Scientist: How does a small protein grip a surface where aromatic rings lie among acidic side chains and polar loops? That is the problem posed by this site on a DUF4082 domain-containing protein from Flavobacterium.

The target sequence is MTVSCSNKDSEFYNDVFVNSPNLVSVELVPDAMLKQTLYINANIPRYITEANQTNKLDIYKTTGGATRLYFSYELEKKIDANWSIVGIADNQLTTINGEAFSGSFIYGSSIYNPATKIYEYRVGIKSLAPGQYRLSFGYNSNSTTDVEFRSESVGNNLFLNLNSTYSALDGGGYYSFTIN

The starting minibinder, 94 residues long, is MRVRYGGERLDVREAFDLMSEGVARNRELNREAYRLRRRSRTFEEAVEAFRRFREEHPERLEGEPPVVFMQFAGDRARVFILTPEELRVFEIEL

Here is the predicted structure of the unmutated complex.
Amino acid sequence: MTVSCSNKDSEFYNDVFVNSPNLVSVELVPDAMLKQTLYINANIPRYITEANQTNKLDIYKTTGGATRLYFSYELEKKIDANWSIVGIADNQLTTINGEAFSGSFIYGSSIYNPATKIYEYRVGIKSLAPGQYRLSFGYNSNSTTDVEFRSESVGNNLFLNLNSTYSALDGGGYYSFTIN
Amino acid sequence: MRVRYGGERLDVREAFDLMSEGVARNRELNREAYRLRRRSRTFEEAVEAFRRFREEHPERLEGEPPVVFMQFAGDRARVFILTPEELRVFEIEL
Repeated sequence: MTVSCSNKDSEFYNDVFVNSPNLVSVELVPDAMLKQTLYINANIPRYITEANQTNKLDIYKTTGGATRLYFSYELEKKIDANWSIVGIADNQLTTINGEAFSGSFIYGSSIYNPATKIYEYRVGIKSLAPGQYRLSFGYNSNSTTDVEFRSESVGNNLFLNLNSTYSALDGGGYYSFTIN
Repeated sequence: MRVRYGGERLDVREAFDLMSEGVARNRELNREAYRLRRRSRTFEEAVEAFRRFREEHPERLEGEPPVVFMQFAGDRARVFILTPEELRVFEIEL
């Protein structure tokens, strides 16, 4: 039996929209040979504090048990006076937690660990040529200066849209760094 | 504009590569597709929003790679591929 999209053409999306600050962090880490790896972290606790709220929201329960929160980010390098997209090959990724597809941007997912109760993501980008770089999370975000996570749907087209900010981003939504 | 369901033979990596090519060529166009889905309350409304976008702005799609958008639901992904000629909608196994 083949399931077609036409059977669900009029389905309602049950989108939930939440804001919670500082769900990502970025670090540039040298190894013993002074080669630098850019790590992106997105470790999102099951129990989050909404912006300007005191109570915590249980996002695992809210989503009906979603185990994946998707987000994306892209890297640019300054070439002369211009910023150019840096394509990232799969062999440049060092995946500690979560999953990522690499290309002209990175499509990542934080994966729920029931033991820690955290949606875990830590992925490094290695083997970057020397130069001036900037990182942004705005491709799949409502705002180009924000980071937005979108859950998988476990059923009923229920999608959590979790919008975050990251204090280390500048006014344009960029984290700037240098590879030596 | 024609809407076509099913009939596509992409796996998830191939769909991502196609999406990645589109983003590399025209980041803003792909971001608008995301916004169209995000503003929609139903699947049908999203399809109609993509259809209207193609009809009202054909010049923005001309000469560009397909615009690809993906929605994840457990072990499946629903994929939208927008071209000047049609909108394709299908599901793939993850």

Colleague: It has to cover the rings while giving the polar groups partners. The structures and the changes in binding all come from prediction, not measurement. At the start, binder helix 1 lies against target F101, F105 and Y107, and helix 2 offers arginines to target E74, D15 and E148. The following loop and the start of helix 3 run along target residues 9 to 13, while strand 1 reaches target Y13, Y70 and S153.

Scientist: What does Q71E do in the binder's first strand?

Colleague: It gives a predicted gain and becomes the parent sequence. The glutamine hydrogen-bonds to target Y13. Glutamate keeps that bond, adds a salt bridge to target R150 and rests against target F159. The likely benefit is a complementary charge delivered with almost no change in shape.

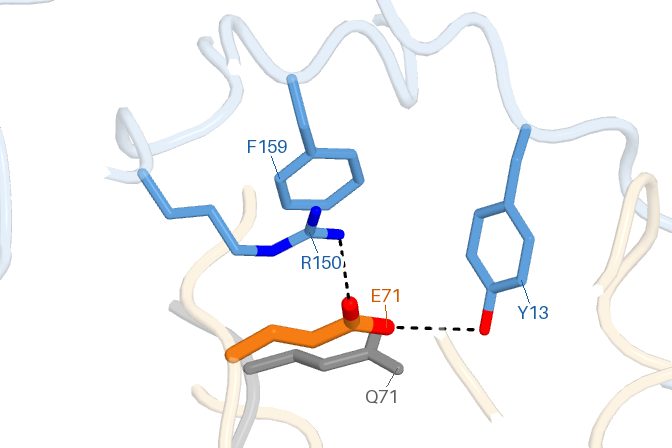
Binder Q71E beside target Y13, R150 and F159, with the old side chain gray, the new one orange and target residues blue. Here and below, any dashes link polar atoms that lie close in one sampled model; a bond that most other predictions lack is treated as absent in the text.

Scientist: And reversing a charge in helix 3, with E55R?

Colleague: Predicted affinity is about the same, so E55 stays. Neither side chain makes lasting contact with the target, which probably explains why the sign of the charge matters so little.

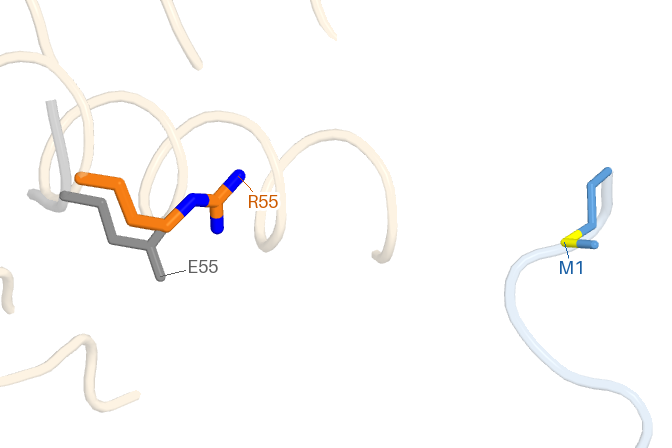
Binder E55R, shown with target M1.

Scientist: How does F43Q fare in the same helix?

Colleague: It ranks level with the parent sequence and is not kept. Both residues touch target E11 and share a backbone hydrogen bond with it. Glutamine adds another hydrogen bond to E11 and a contact with target Y13, but these may only repay the cost of taking an amide out of water.

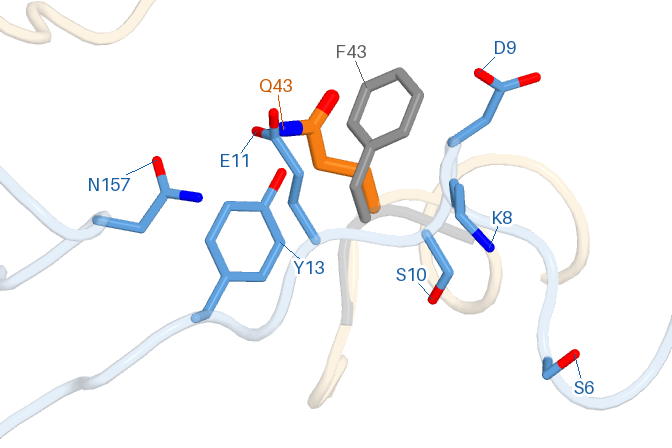
Binder F43Q among target residues including S10, E11 and Y13.

Scientist: What about E86N, in strand 3?

Colleague: The calculation is essentially indifferent, and E86 remains. Neither residue engages the target steadily. Elsewhere, binder T42 picks up a contact with target E11, to no evident advantage.

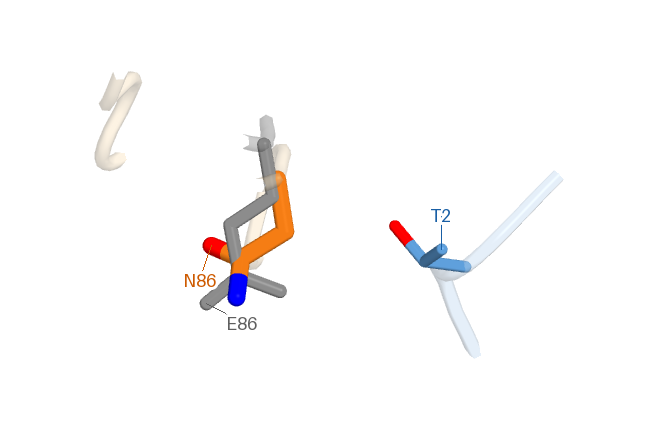
Binder E86N, shown with target T2.

Scientist: What happens with F72Q, in strand 1?

Colleague: Predicted affinity is lower, so F72 stays. Its ring lies against target Y70, Y107 and E152. Glutamine keeps the backbone bond to target S153 and the contact with Y70, even hydrogen-bonding to that tyrosine, but loses Y107 and E152. The new polar bond apparently cannot replace the broad face of a ring.

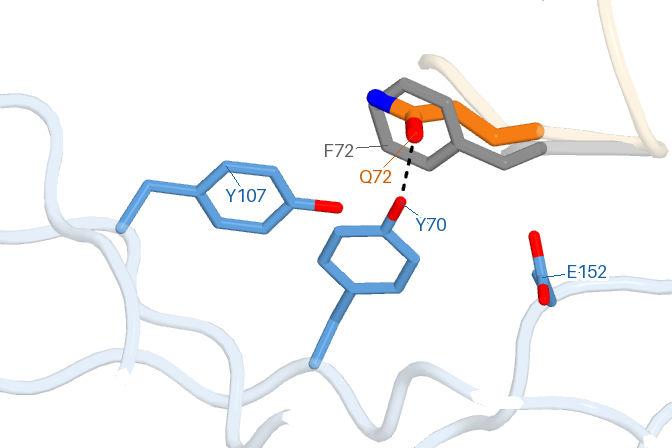
Binder F72Q beside target Y70, Y107 and E152.

Scientist: And adding a hydroxyl in strand 3, with F90Y?

Colleague: That is favored by the calculation and joins Q71E in the parent sequence. Neither ring has a persistent target contact. Binder T42 regains its contact with target E11, but that also happens with E86N without benefit, so the contacts do not explain this gain.

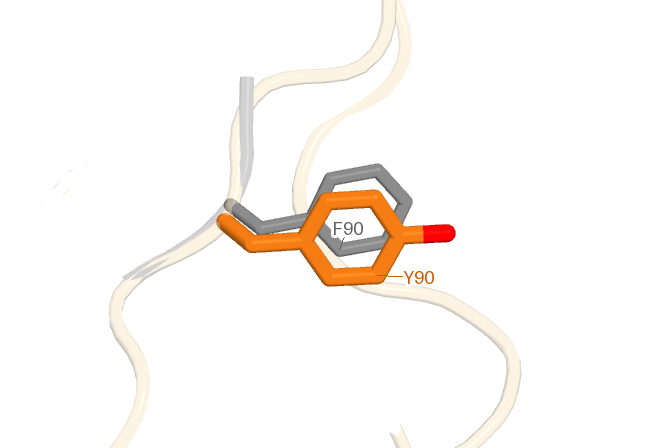
Binder F90Y, with no target residue near enough to draw.

Scientist: Back in strand 1, what does A73N do?

Colleague: It leaves the ranking about where it is and is not carried forward. Alanine only grazes target S153 and F159. Asparagine hydrogen-bonds to target S153, N157 and the backbone of G155. Meanwhile, binder E71 loses its bond to target Y13, and binder R78 its bond to target N157. It looks like a trade of old hydrogen bonds for new ones.

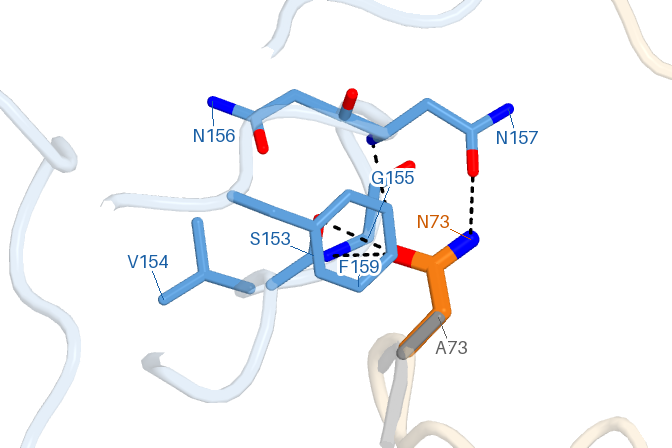
Binder A73N with target residues including S153, G155, N157 and F159.

Scientist: How about R4Q, in the loop near the binder's N-terminus?

Colleague: There is no appreciable predicted change, and R4 stays. The arginine touches target M1, whereas glutamine has no regular partner, suggesting that this contact contributes little.

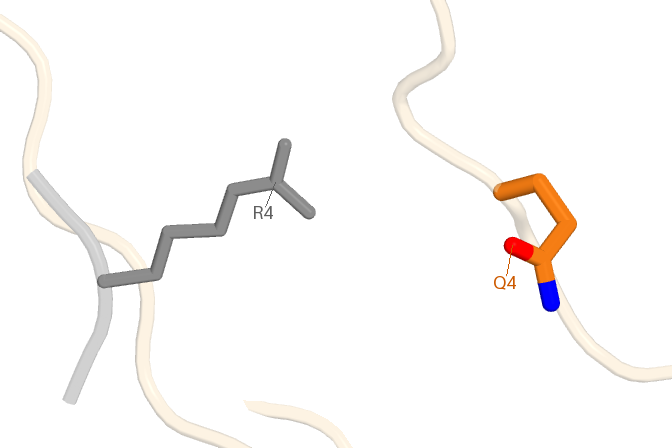
Binder R4Q, with the old binder laid onto the new pose and no target residue near enough to draw.

Scientist: What does the round with F72L show?

Colleague: A large predicted loss, so phenylalanine is retained. Like glutamine, leucine holds on to target Y70 and the backbone of S153 but gives up target Y107 and E152. With both a polar and an aliphatic replacement disfavored, the position seems to need the ring's reach and flat shape as well as its hydrophobicity.

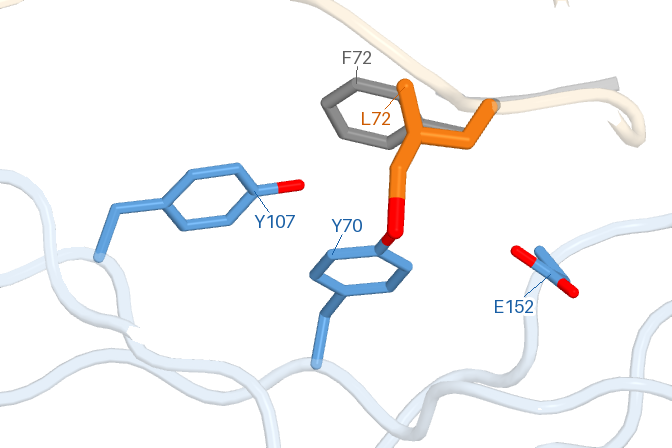
Binder F72L beside target Y70, Y107 and E152.

Scientist: And leucine one position along, A73L?

Colleague: It ranks better and enters the parent sequence. Where alanine only brushes target F159, leucine settles against the ring. Binder E71 also gains packing with target Y13, and binder R31 a hydrogen bond to the backbone of target S141. Since the similarly sized asparagine brings no gain, nonpolar cover for F159 is a plausible explanation.

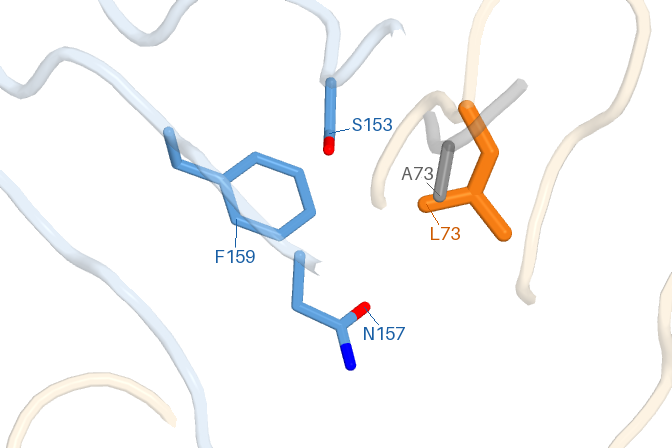
Binder A73L beside target S153, N157 and F159.

Scientist: What comes of F16W, in helix 1?

Colleague: The calculation disfavors it, and F16 stays. Phenylalanine nestles among target F101, S102, G103, F105 and Y107. Tryptophan keeps all but G103 and hydrogen-bonds to the S102 backbone. However, binder R13 loses its own bond to that backbone and its contact with F101. The larger ring may be displacing its neighbor, and a new salt bridge from binder E91 to target K8 does not make up the difference.

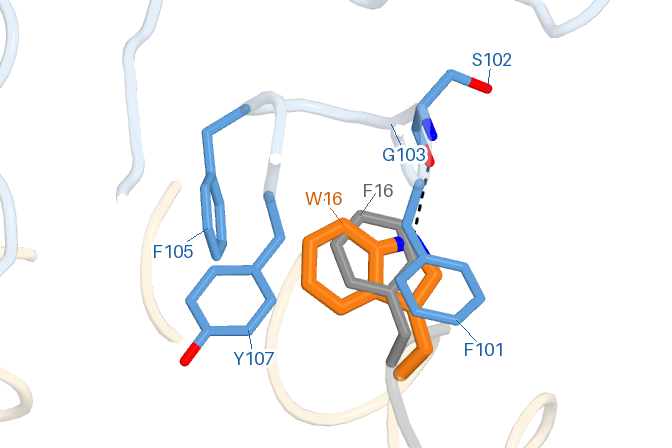
Binder F16W among target F101, S102, G103, F105 and Y107.

Scientist: In strand 2, how does R78Q compare?

Colleague: It ranks worse, so the parent sequence keeps R78. Arginine hydrogen-bonds to target N157, while glutamine loses that bond and merely skims target Y13. Binder E71 also loses its hold on Y13. Glutamine may be too short to reach N157, and the mutation seems to unsettle nearby contacts too.

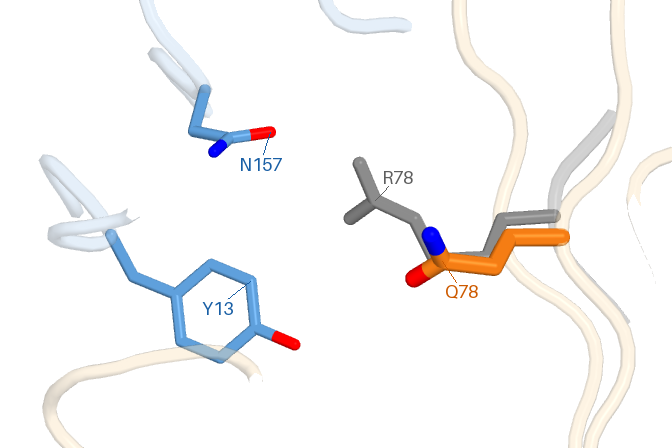
Binder R78Q with target Y13 and N157.

Scientist: And next door, A77I?

Colleague: That brings a predicted loss and is dropped. Neither residue has a sustained target contact, though binder R31 comes away from target Y139. A bulky branched side chain might disturb the binder's own packing, but the contacts offer no direct explanation.

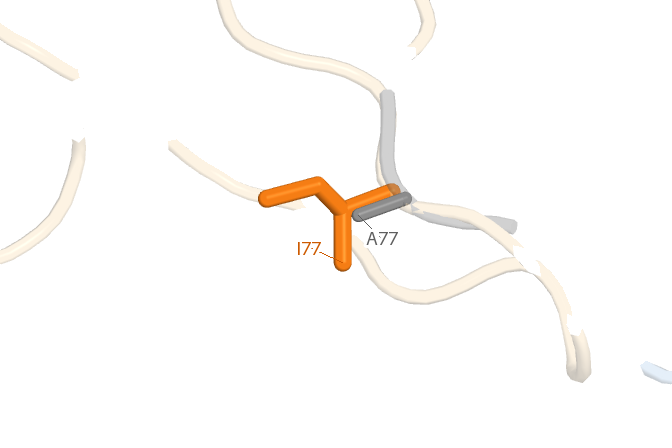
Binder A77I, with no target residue near enough to draw.

Scientist: What about T42V, in the loop before helix 3?

Colleague: It ranks far worse, and T42 stays. Threonine sits against target S10 and F12. The valine variant cannot be placed reliably on the target, so its contacts are unknown. Because the mutation swaps a hydroxyl for a methyl, the hydroxyl may help shape the turn into the helix, where binder R41 and F43 pair with the target backbone. That remains a conjecture.

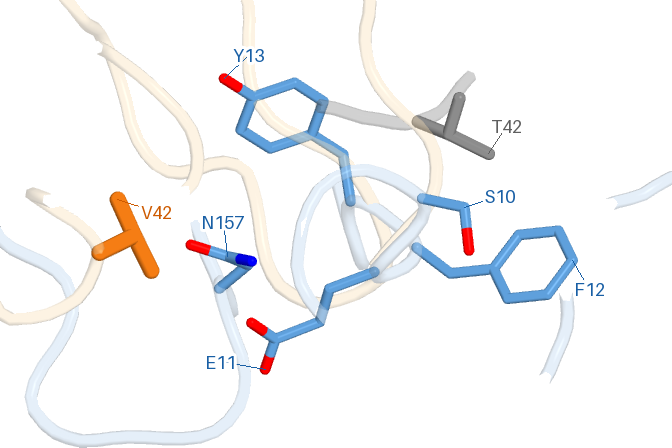
Binder T42V laid onto the earlier design's pose, with target S10, E11, F12, Y13 and N157.

Scientist: What does R27P do in helix 2?

Colleague: Predicted affinity hardly moves, and R27 is retained. The salt bridge to target E74 disappears, and proline leans on target Y139 instead. Binder N30 and R31 stop packing against that ring, while N30 gains hydrogen bonds to its backbone and to target N140. Proline often strains a helix, but the rearranged contacts may offset the costs here.

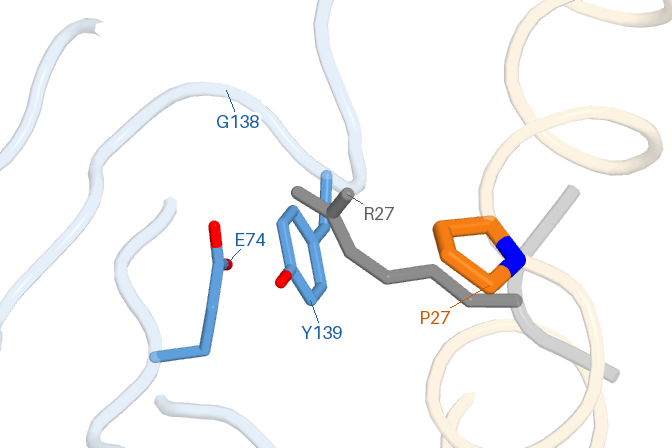
Binder R27P beside target E74, G138 and Y139.

Scientist: And R78F, back in strand 2?

Colleague: It is strongly disfavored by the calculation and is not adopted. The ring cannot hydrogen-bond to target N157 and finds no stable contact of its own. In helix 2, binder N30 and Y34 also lose packing against target Y139 and S141, respectively. Together with R78Q, this suggests that the position suits a long, positively charged hydrogen-bond donor.

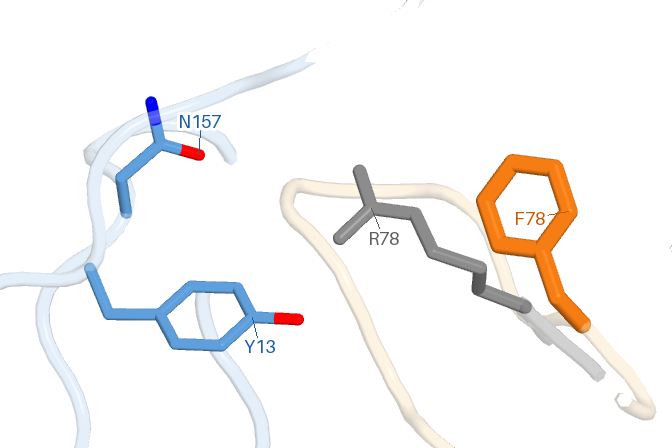
Binder R78F with target Y13 and N157.

Scientist: Which design comes out best overall?

Colleague: The one carrying Q71E, A73L and F90Y. It ranks far better than the start, and its interface is predicted with confidence.

Its sequence is MRVRYGGERLDVREAFDLMSEGVARNRELNREAYRLRRRSRTFEEAVEAFRRFREEHPERLEGEPPVVFMEFLGDRARVFILTPEELRVYEIEL

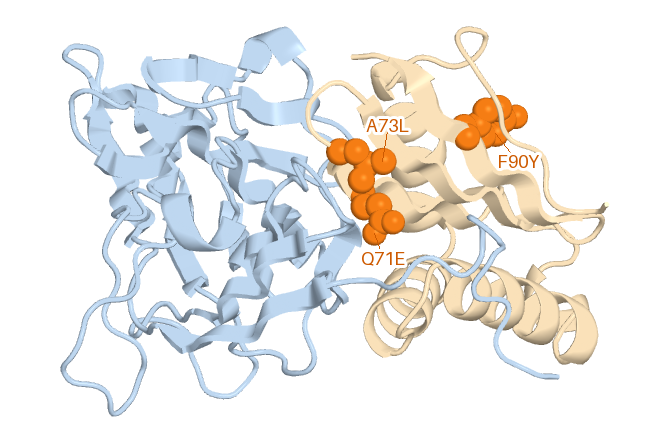
The whole final complex, with the target pale blue, the binder pale orange and the Q71E, A73L and F90Y side chains as orange spheres.

Scientist: So what does this target want from a binder?

Colleague: In strand 1, the predictions favor glutamate at 71 beside target Y13, phenylalanine at 72 spanning target Y70, Y107 and E152, and leucine at 73 against target F159. The salt bridge from E71 to target R150 is absent from the final model, so charge pairing may be only part of that preference. They also favor phenylalanine at 16 in the target's aromatic patch, arginine at 78 reaching target N157, threonine at 42 and, for unclear reasons, tyrosine at 90. Binder R13, R37 and R38 pair with target D90, D15 and E148, although no mutation tests them.

The calculations argue against replacing the ring at 72, enlarging 16 or 77, removing the hydroxyl at 42 or giving up the arginine at 78. Extra hydrogen bonds at 43 and 73 bring no predicted gain, so a new contact is best weighed against the water and the neighboring contacts it may displace.